Biochemist: The target is an HNH endonuclease from Actinomycetota, or possibly one domain of it: MEEVFSPMSDVSTAEVAELFALLGEEPAAIRALADALATLQAIQTAKQRLSVLPSTVLRAGLRERAEVLRP

The starting design is an 86-residue minibinder: SSNAKYIMMDRIEEIITELAKENVNLPTEELAMKILDSVIDFVEEEDPEPFNPDDYSPEELELGRSVADEIFDIIINTIKIVKRAQ

Folding the sequences together gives this model.
Amino acid sequence: MEEVFSPMSDVSTAEVAELFALLGEEPAAIRALADALATLQAIQTAKQRLSVLPSTVLRAGLRERAEVLRP
Amino acid sequence: SSNAKYIMMDRIEEIITELAKENVNLPTEELAMKILDSVIDFVEEEDPEPFNPDDYSPEELELGRSVADEIFDIIINTIKIVKRAQ
């Protein structure tokens, strides 16, 4: 399925829509696909933003998040 | 801007995936904290420079929080994917 998400492949929007319709009969499969897509989107966003962010500021943000989550 | 930050993010992704697989039986909250702590340690090893918020604009500080939130989302979603594959 690597070719399904390649912008240079022959996979069309209609083919993607048909795949999602087929998965609509399988709620667990839809959730798995949604989780994977959300993960890929977050990775791409993080890579782009990280390219202009000082590492010390990232570390501070991560520590702040960790403090909020600790009891 | 350089590819060093893309390489850093690739390493972070590897840390997340490896720890999620190695510790798949831990409760999700415990596993997420373990992974987050390991990612923090990695970033500090790569750049141990002291953090002084006065050196940065509010926009940079907000971006840091936003990217941290994105990384945490990656942690949570990766845990879900790995546990589901069990």
């Amino acid at each position: 399925m690597e070719e399904v998400f390649s912008p240079m492949s022959d996979v069309s929007t209609a083919e993607v829509a048909e795949l999602f319709a087929l998965l609509g009969e399988e709620p667990a499969a839809i959730r798995a696909l949604a989780d994977a897509l959300a993960t890929l989107q977050a990775i791409q966003t993080a890579k782009q933003r990280l390219s202009v962010l000082p590492s010390t500021v990232l570390r501070a943000g991560l520590r702040e998040r960790a403090e909020v989550l600790r009891p | 801007s350089s590819n060093a930050k893309y390489i850093m993010m690739d390493r972070i992704e590897e840390i997340i995936t490896e720890l999620a697989k190695e510790n798949v039986n831990l409760p999700t909250e415990e596993l997420a904290m373990k992974i987050l702590d390991s990612v923090i340690d990695f970033v500090e090893e790569e750049d141990p420079e002291p953090f002084n918020p006065d050196d940065y604009s509010p926009e940079e500080l907000e971006l840091g929080r936003s990217v941290a939130d994105e990384i945490f989302d990656i942690i949570i979603n990766t845990i879900k994917i790995v546990k589901r594959a069990q």

How does it sit?

Structural biologist: Its three helices and a loop lie against a mostly helical surface. Helix 1 meets target Ile43, Lys47 and Leu50, helix 2 covers target Arg59 to Arg70, and the loop wraps around target Thr56. Helix 3 runs past target Arg49 and Leu62 toward Asp35. All structures and outcomes here are computed predictions, untested by experiment.

Biochemist: How would Asp47Gln/Glu49Trp fare against the starting design?

Structural biologist: Likely far worse. Both original loop residues hydrogen-bond to target Arg59 through their backbones, and they rest against target Ser55 and Thr56. The mutant has no reliable pose, so I can only infer that removing two acids near an arginine, or adding bulk, unsettles the loop.

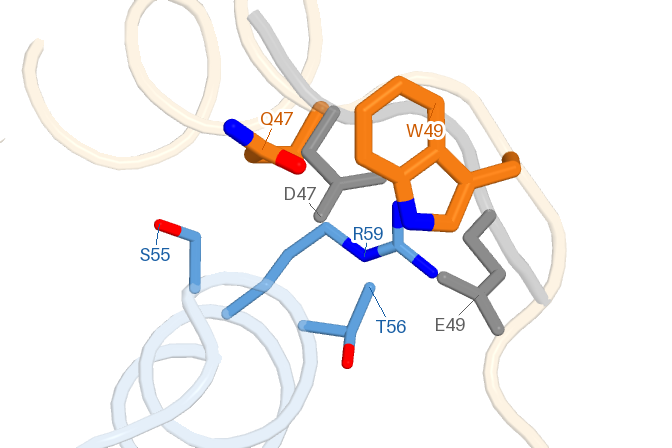
Asp47Gln/Glu49Trp by target Ser55, Thr56 and Arg59, with old side chains gray, new ones orange and target residues blue. These views use one predicted model apiece and draw its polar contacts as dashes; the text goes by what most predictions agree on, which may be fewer bonds.

Biochemist: What is expected of Asp10Glu/Ser66Glu?

Structural biologist: Probably improved binding, so both mutations stay. On helix 3, Glu66 turns serine's hydrogen bond with target Arg49 into a salt bridge. On helix 1, Glu10 only grazes target Lys47, which aspartate had bridged. The new charge pair could explain the gain, but neither mutation is assessed alone.

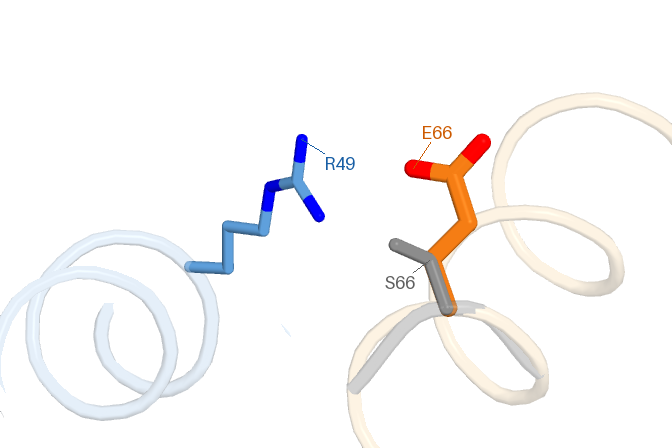
Ser66Glu beside target Arg49.

Biochemist: Does Met33Leu/Glu44His outperform the best design so far?

Structural biologist: Yes, it is predicted to, and both carry forward. On helix 2, Leu33 keeps methionine's contacts with target Ala66 and Arg70 but drops Leu69. His44 still lies against target Arg59, without glutamate's salt bridge to Arg63. Binder Val43 gains target Ser55, but these contacts hardly explain the improvement.

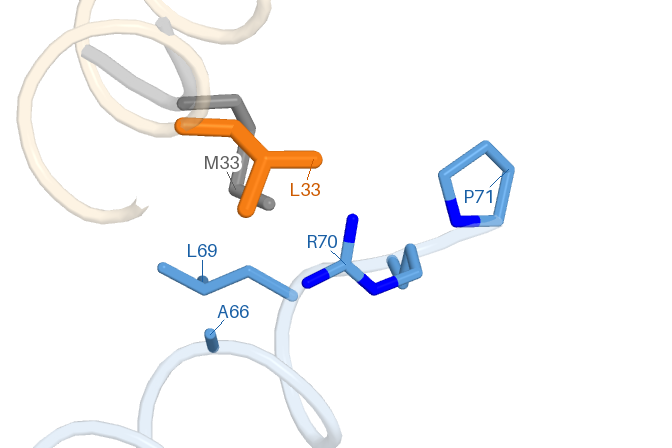
Met33Leu with target Ala66, Leu69, Arg70 and Pro71.

Biochemist: How would Lys5Met/Val43Trp compare?

Structural biologist: Likely far worse than the best design so far. On helix 1, Lys5 hydrogen-bonds to the backbone of target Leu50 and Leu53, which methionine's side chain cannot do. Trp43 keeps valine's contacts, reaches target Leu50 and hydrogen-bonds to Ser55. The lost lysine bonds or tryptophan's bulk may outweigh those additions.

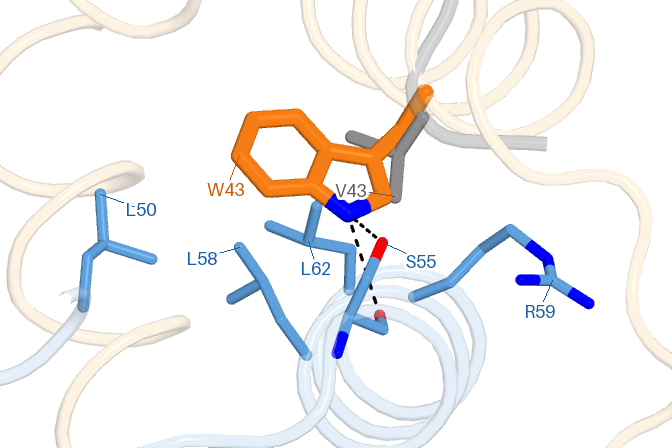
Val43Trp among target Leu50, Ser55, Leu58, Arg59 and Leu62.

Biochemist: What about Tyr56Phe?

Structural biologist: Probably unchanged binding, so tyrosine stays. This loop residue loses its hydrogen bond to target Thr56, but the ring touches that residue and still covers target Pro54 and Val57. The hydroxyl seems dispensable.

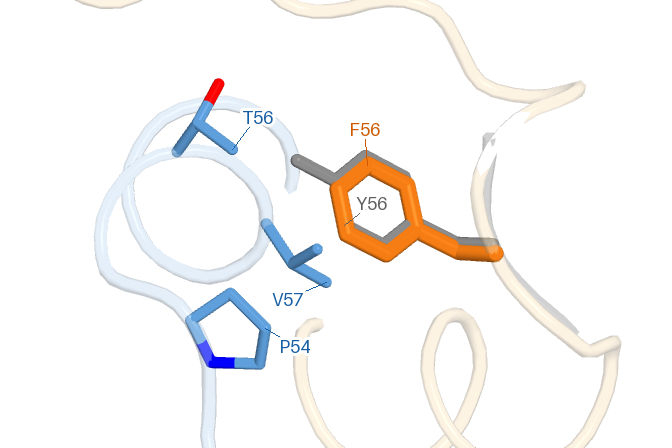
Tyr56Phe against target Pro54, Thr56 and Val57.

Biochemist: Does Glu13His/Glu70Arg beat the best design so far?

Structural biologist: No, they are predicted to perform alike, and neither mutation is kept. His13 on helix 1 retains target Ile43 but loses a salt bridge to Lys47. Arg70 on helix 3 retains target Thr45 but loses one to Arg49. Those bridges apparently add little overall, perhaps because exposed charges are already well solvated.

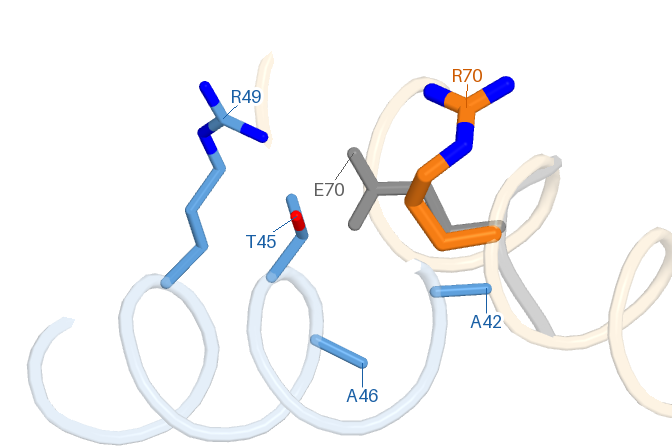
Glu70Arg near target Ala42, Thr45, Ala46 and Arg49.

Biochemist: How would Val43Tyr/Phe51Leu fare?

Structural biologist: Likely far worse, with no dependable pose. Val43 had nestled against target Ser55, Leu58 and Arg59, and the loop's Phe51 against target Thr56, Val57 and Ala60. As with tryptophan, a ring at binder position 43 may be too large, though losing the phenylalanine could also be responsible.

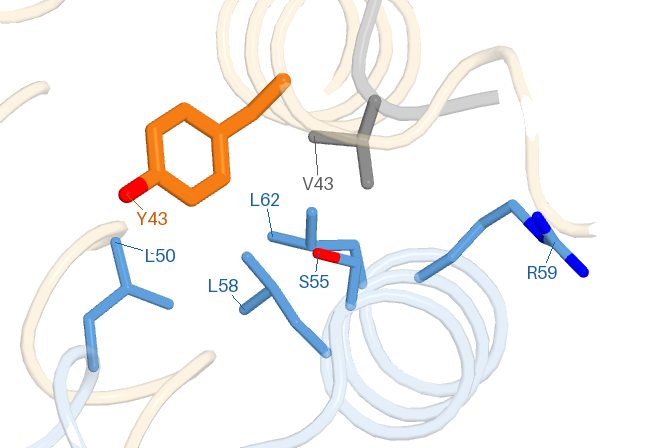
Val43Tyr laid onto the earlier design's pose, with target Leu50, Ser55, Leu58, Arg59 and Leu62.

Biochemist: What is the expected effect of Phe72Gln?

Structural biologist: Probably unchanged binding, so it is not adopted. On helix 3, glutamine keeps phenylalanine's contact with target Arg65 and gives up Leu69. Binder Leu33 picks up that leucine, which may compensate.

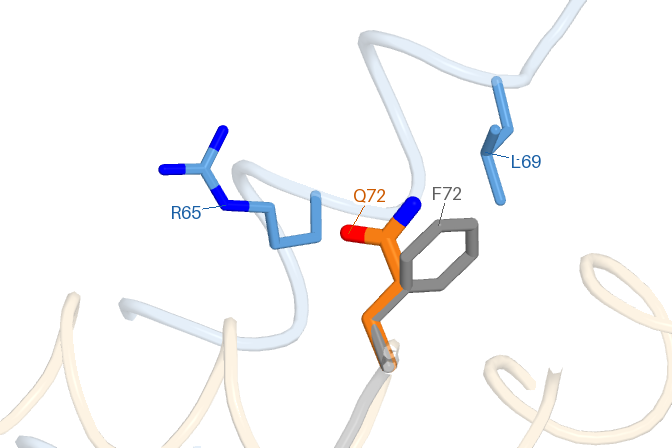
Phe72Gln beside target Arg65 and Leu69.

Biochemist: Does Lys5Leu/Phe51Tyr do better than the best design so far?

Structural biologist: No, it is predicted to do far worse. Leu5 still touches target Leu50 and Ser51 but forfeits lysine's hydrogen bonds to the target backbone. Tyr51 keeps phenylalanine's partners. Both hydrophobic replacements of Lys5 accompany large losses, suggesting those bonds matter, although the added hydroxyl cannot be cleared of blame.

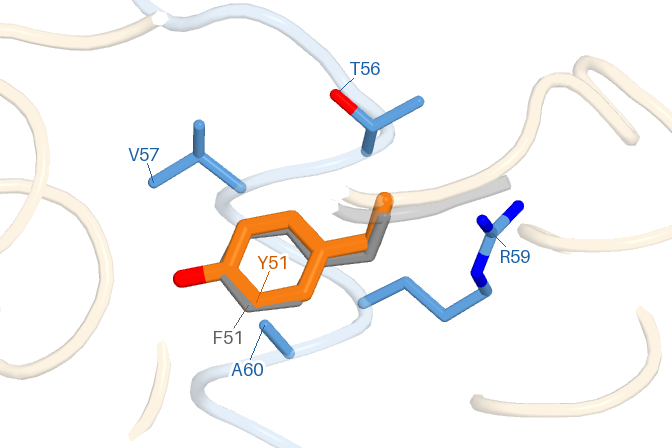
Phe51Tyr with target Thr56, Val57, Arg59 and Ala60.

Biochemist: How would Leu36Lys/Arg84Tyr compare?

Structural biologist: Likely far worse. Leu36 on helix 2 sits against target Leu62, Arg65 and Ala66, whereas lysine leaves them and merely brushes Leu69. Near the end of helix 3, Tyr84 lies on target Ala28, Ala29 and Ala32, escaping a like charge at Arg31 but losing the salt bridge to Asp35. Putting a charge into a hydrophobic contact is plausibly costly, as is losing that bridge.

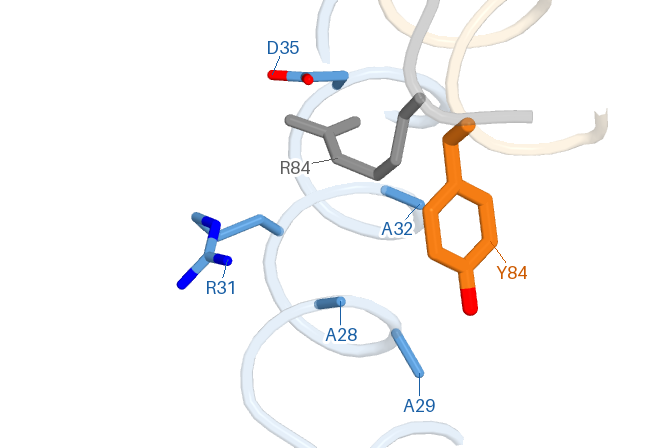
Arg84Tyr near target Ala28, Ala29, Arg31, Ala32 and Asp35.

Biochemist: What should we expect from Glu70Leu?

Structural biologist: Probably improved binding, making this the best design so far. Leucine gives up the salt bridge to target Arg49 and settles against target Ala42, Thr45 and Ala46. Their methyl groups offer a nonpolar patch, and covering it seems worth more than the charge pair, which binder Glu66 also supplies.

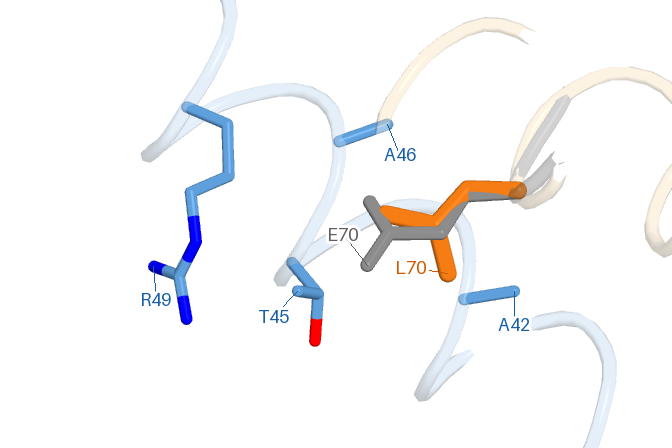
Glu70Leu with target Ala42, Thr45, Ala46 and Arg49.

Biochemist: Does Ile74Val improve on that?

Structural biologist: No, the two are predicted to perform alike, so isoleucine remains. One turn further along helix 3, valine still reaches target Ala42 and Ile43, suggesting the extra carbon adds little.

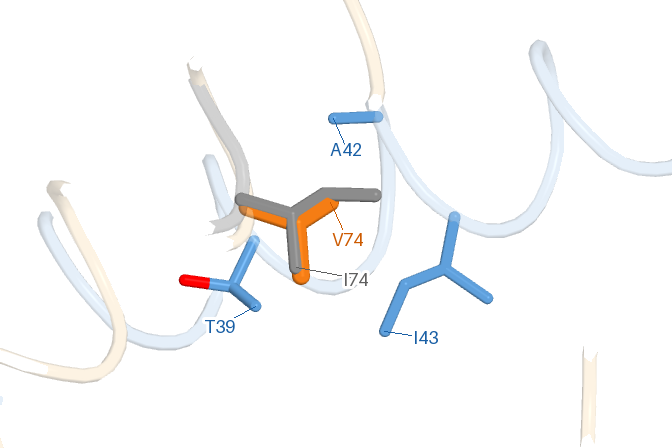
Ile74Val near target Thr39, Ala42 and Ile43.

Biochemist: How would Met9Asn fare?

Structural biologist: Likely worse than the best design so far. Methionine spans target Ala46, Lys47 and Leu50, and the shorter, polar asparagine loses Ala46. Its helix 1 neighbours Lys5, Tyr6 and Glu13 also shed contacts, so a long hydrophobic side chain may help seat this helix.

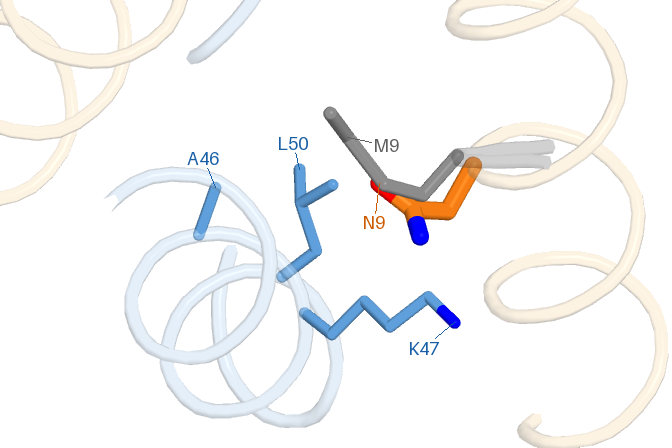
Met9Asn against target Ala46, Lys47 and Leu50.

Biochemist: And Lys80Arg?

Structural biologist: Probably unchanged binding, and lysine stays. Either side chain on helix 3 only skims target Asp35, so exchanging one positive charge for another has little to act on.

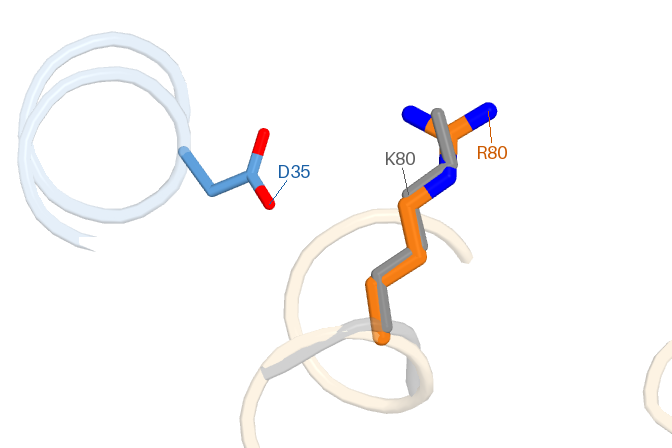
Lys80Arg near target Asp35.

Biochemist: Does Leu33Val/Pro48Glu outperform the best design so far?

Structural biologist: No, it is predicted to underperform. Val33 trades target Ala66 and Arg70 for Leu69. In the loop, Pro48 scarcely meets target Arg59, and glutamate finds no stable partner. Valine's shorter reach or the loss of proline's rigidity could be the cause.

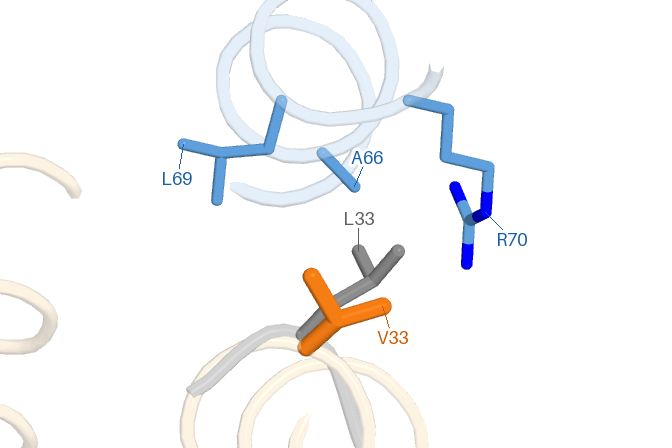
Leu33Val with target Ala66, Leu69 and Arg70.

Biochemist: How would Leu61Ala/Leu70Asn compare?

Structural biologist: Likely worse. On helix 3, Ala61 only grazes target Val57, as leucine did. Asn70 keeps target Ala46 and hydrogen-bonds to Arg49, but uncovers Ala42 and Thr45. That fits a nonpolar preference here, though Leu61Ala may contribute.

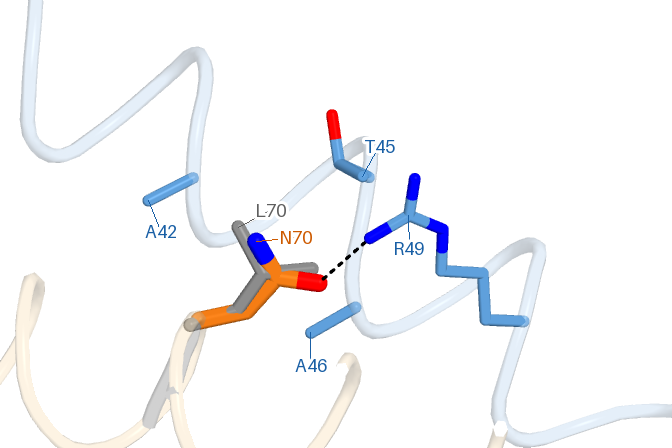
Leu70Asn beside target Ala42, Thr45, Ala46 and Arg49.

Biochemist: Which design is best overall?

Structural biologist: The one carrying Asp10Glu/Met33Leu/Glu44His/Ser66Glu/Glu70Leu: SSNAKYIMMERIEEIITELAKENVNLPTEELALKILDSVIDFVHEEDPEPFNPDDYSPEELELGREVADLIFDIIINTIKIVKRAQ

It is predicted to bind far better than the start, with a confidently modelled interface in which Glu10 does form a salt bridge with target Lys47.

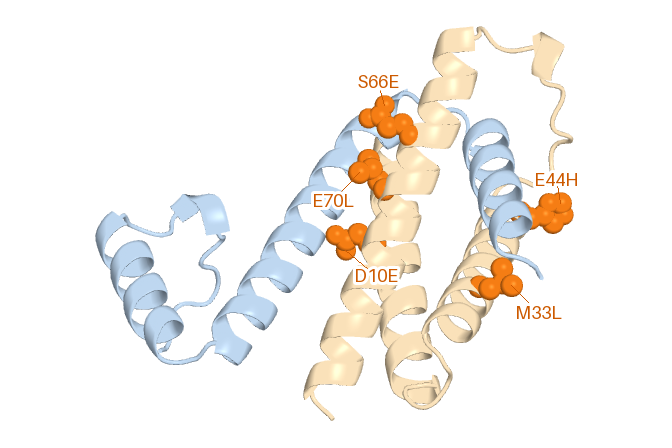
The final complex, with the target pale blue, the binder pale orange and side chains that differ from the start as orange spheres.

Biochemist: So what does this target want from a binder?

Structural biologist: The predictions favor hydrophobic side chains at binder positions 9 and 70, covering the target helix from Ala42 to Leu50. Evidence from paired mutations also supports leucines at binder positions 33 and 36, compact Val43, and Phe51 in a loop that keeps Asp47, Pro48 and Glu49. Around that packing, the favored design has Lys5 bonding to the target backbone, Glu66 pairing with target Arg49 and Arg84 with target Asp35. Binder positions 56, 72, 74 and 80 tolerate the substitutions considered.

The predictions argue against shortened, polar side chains at binder positions 9 and 70. Less certainly, they discourage a charge at 36, bulky rings at 43 or 49, and a hydrophobic replacement for Lys5.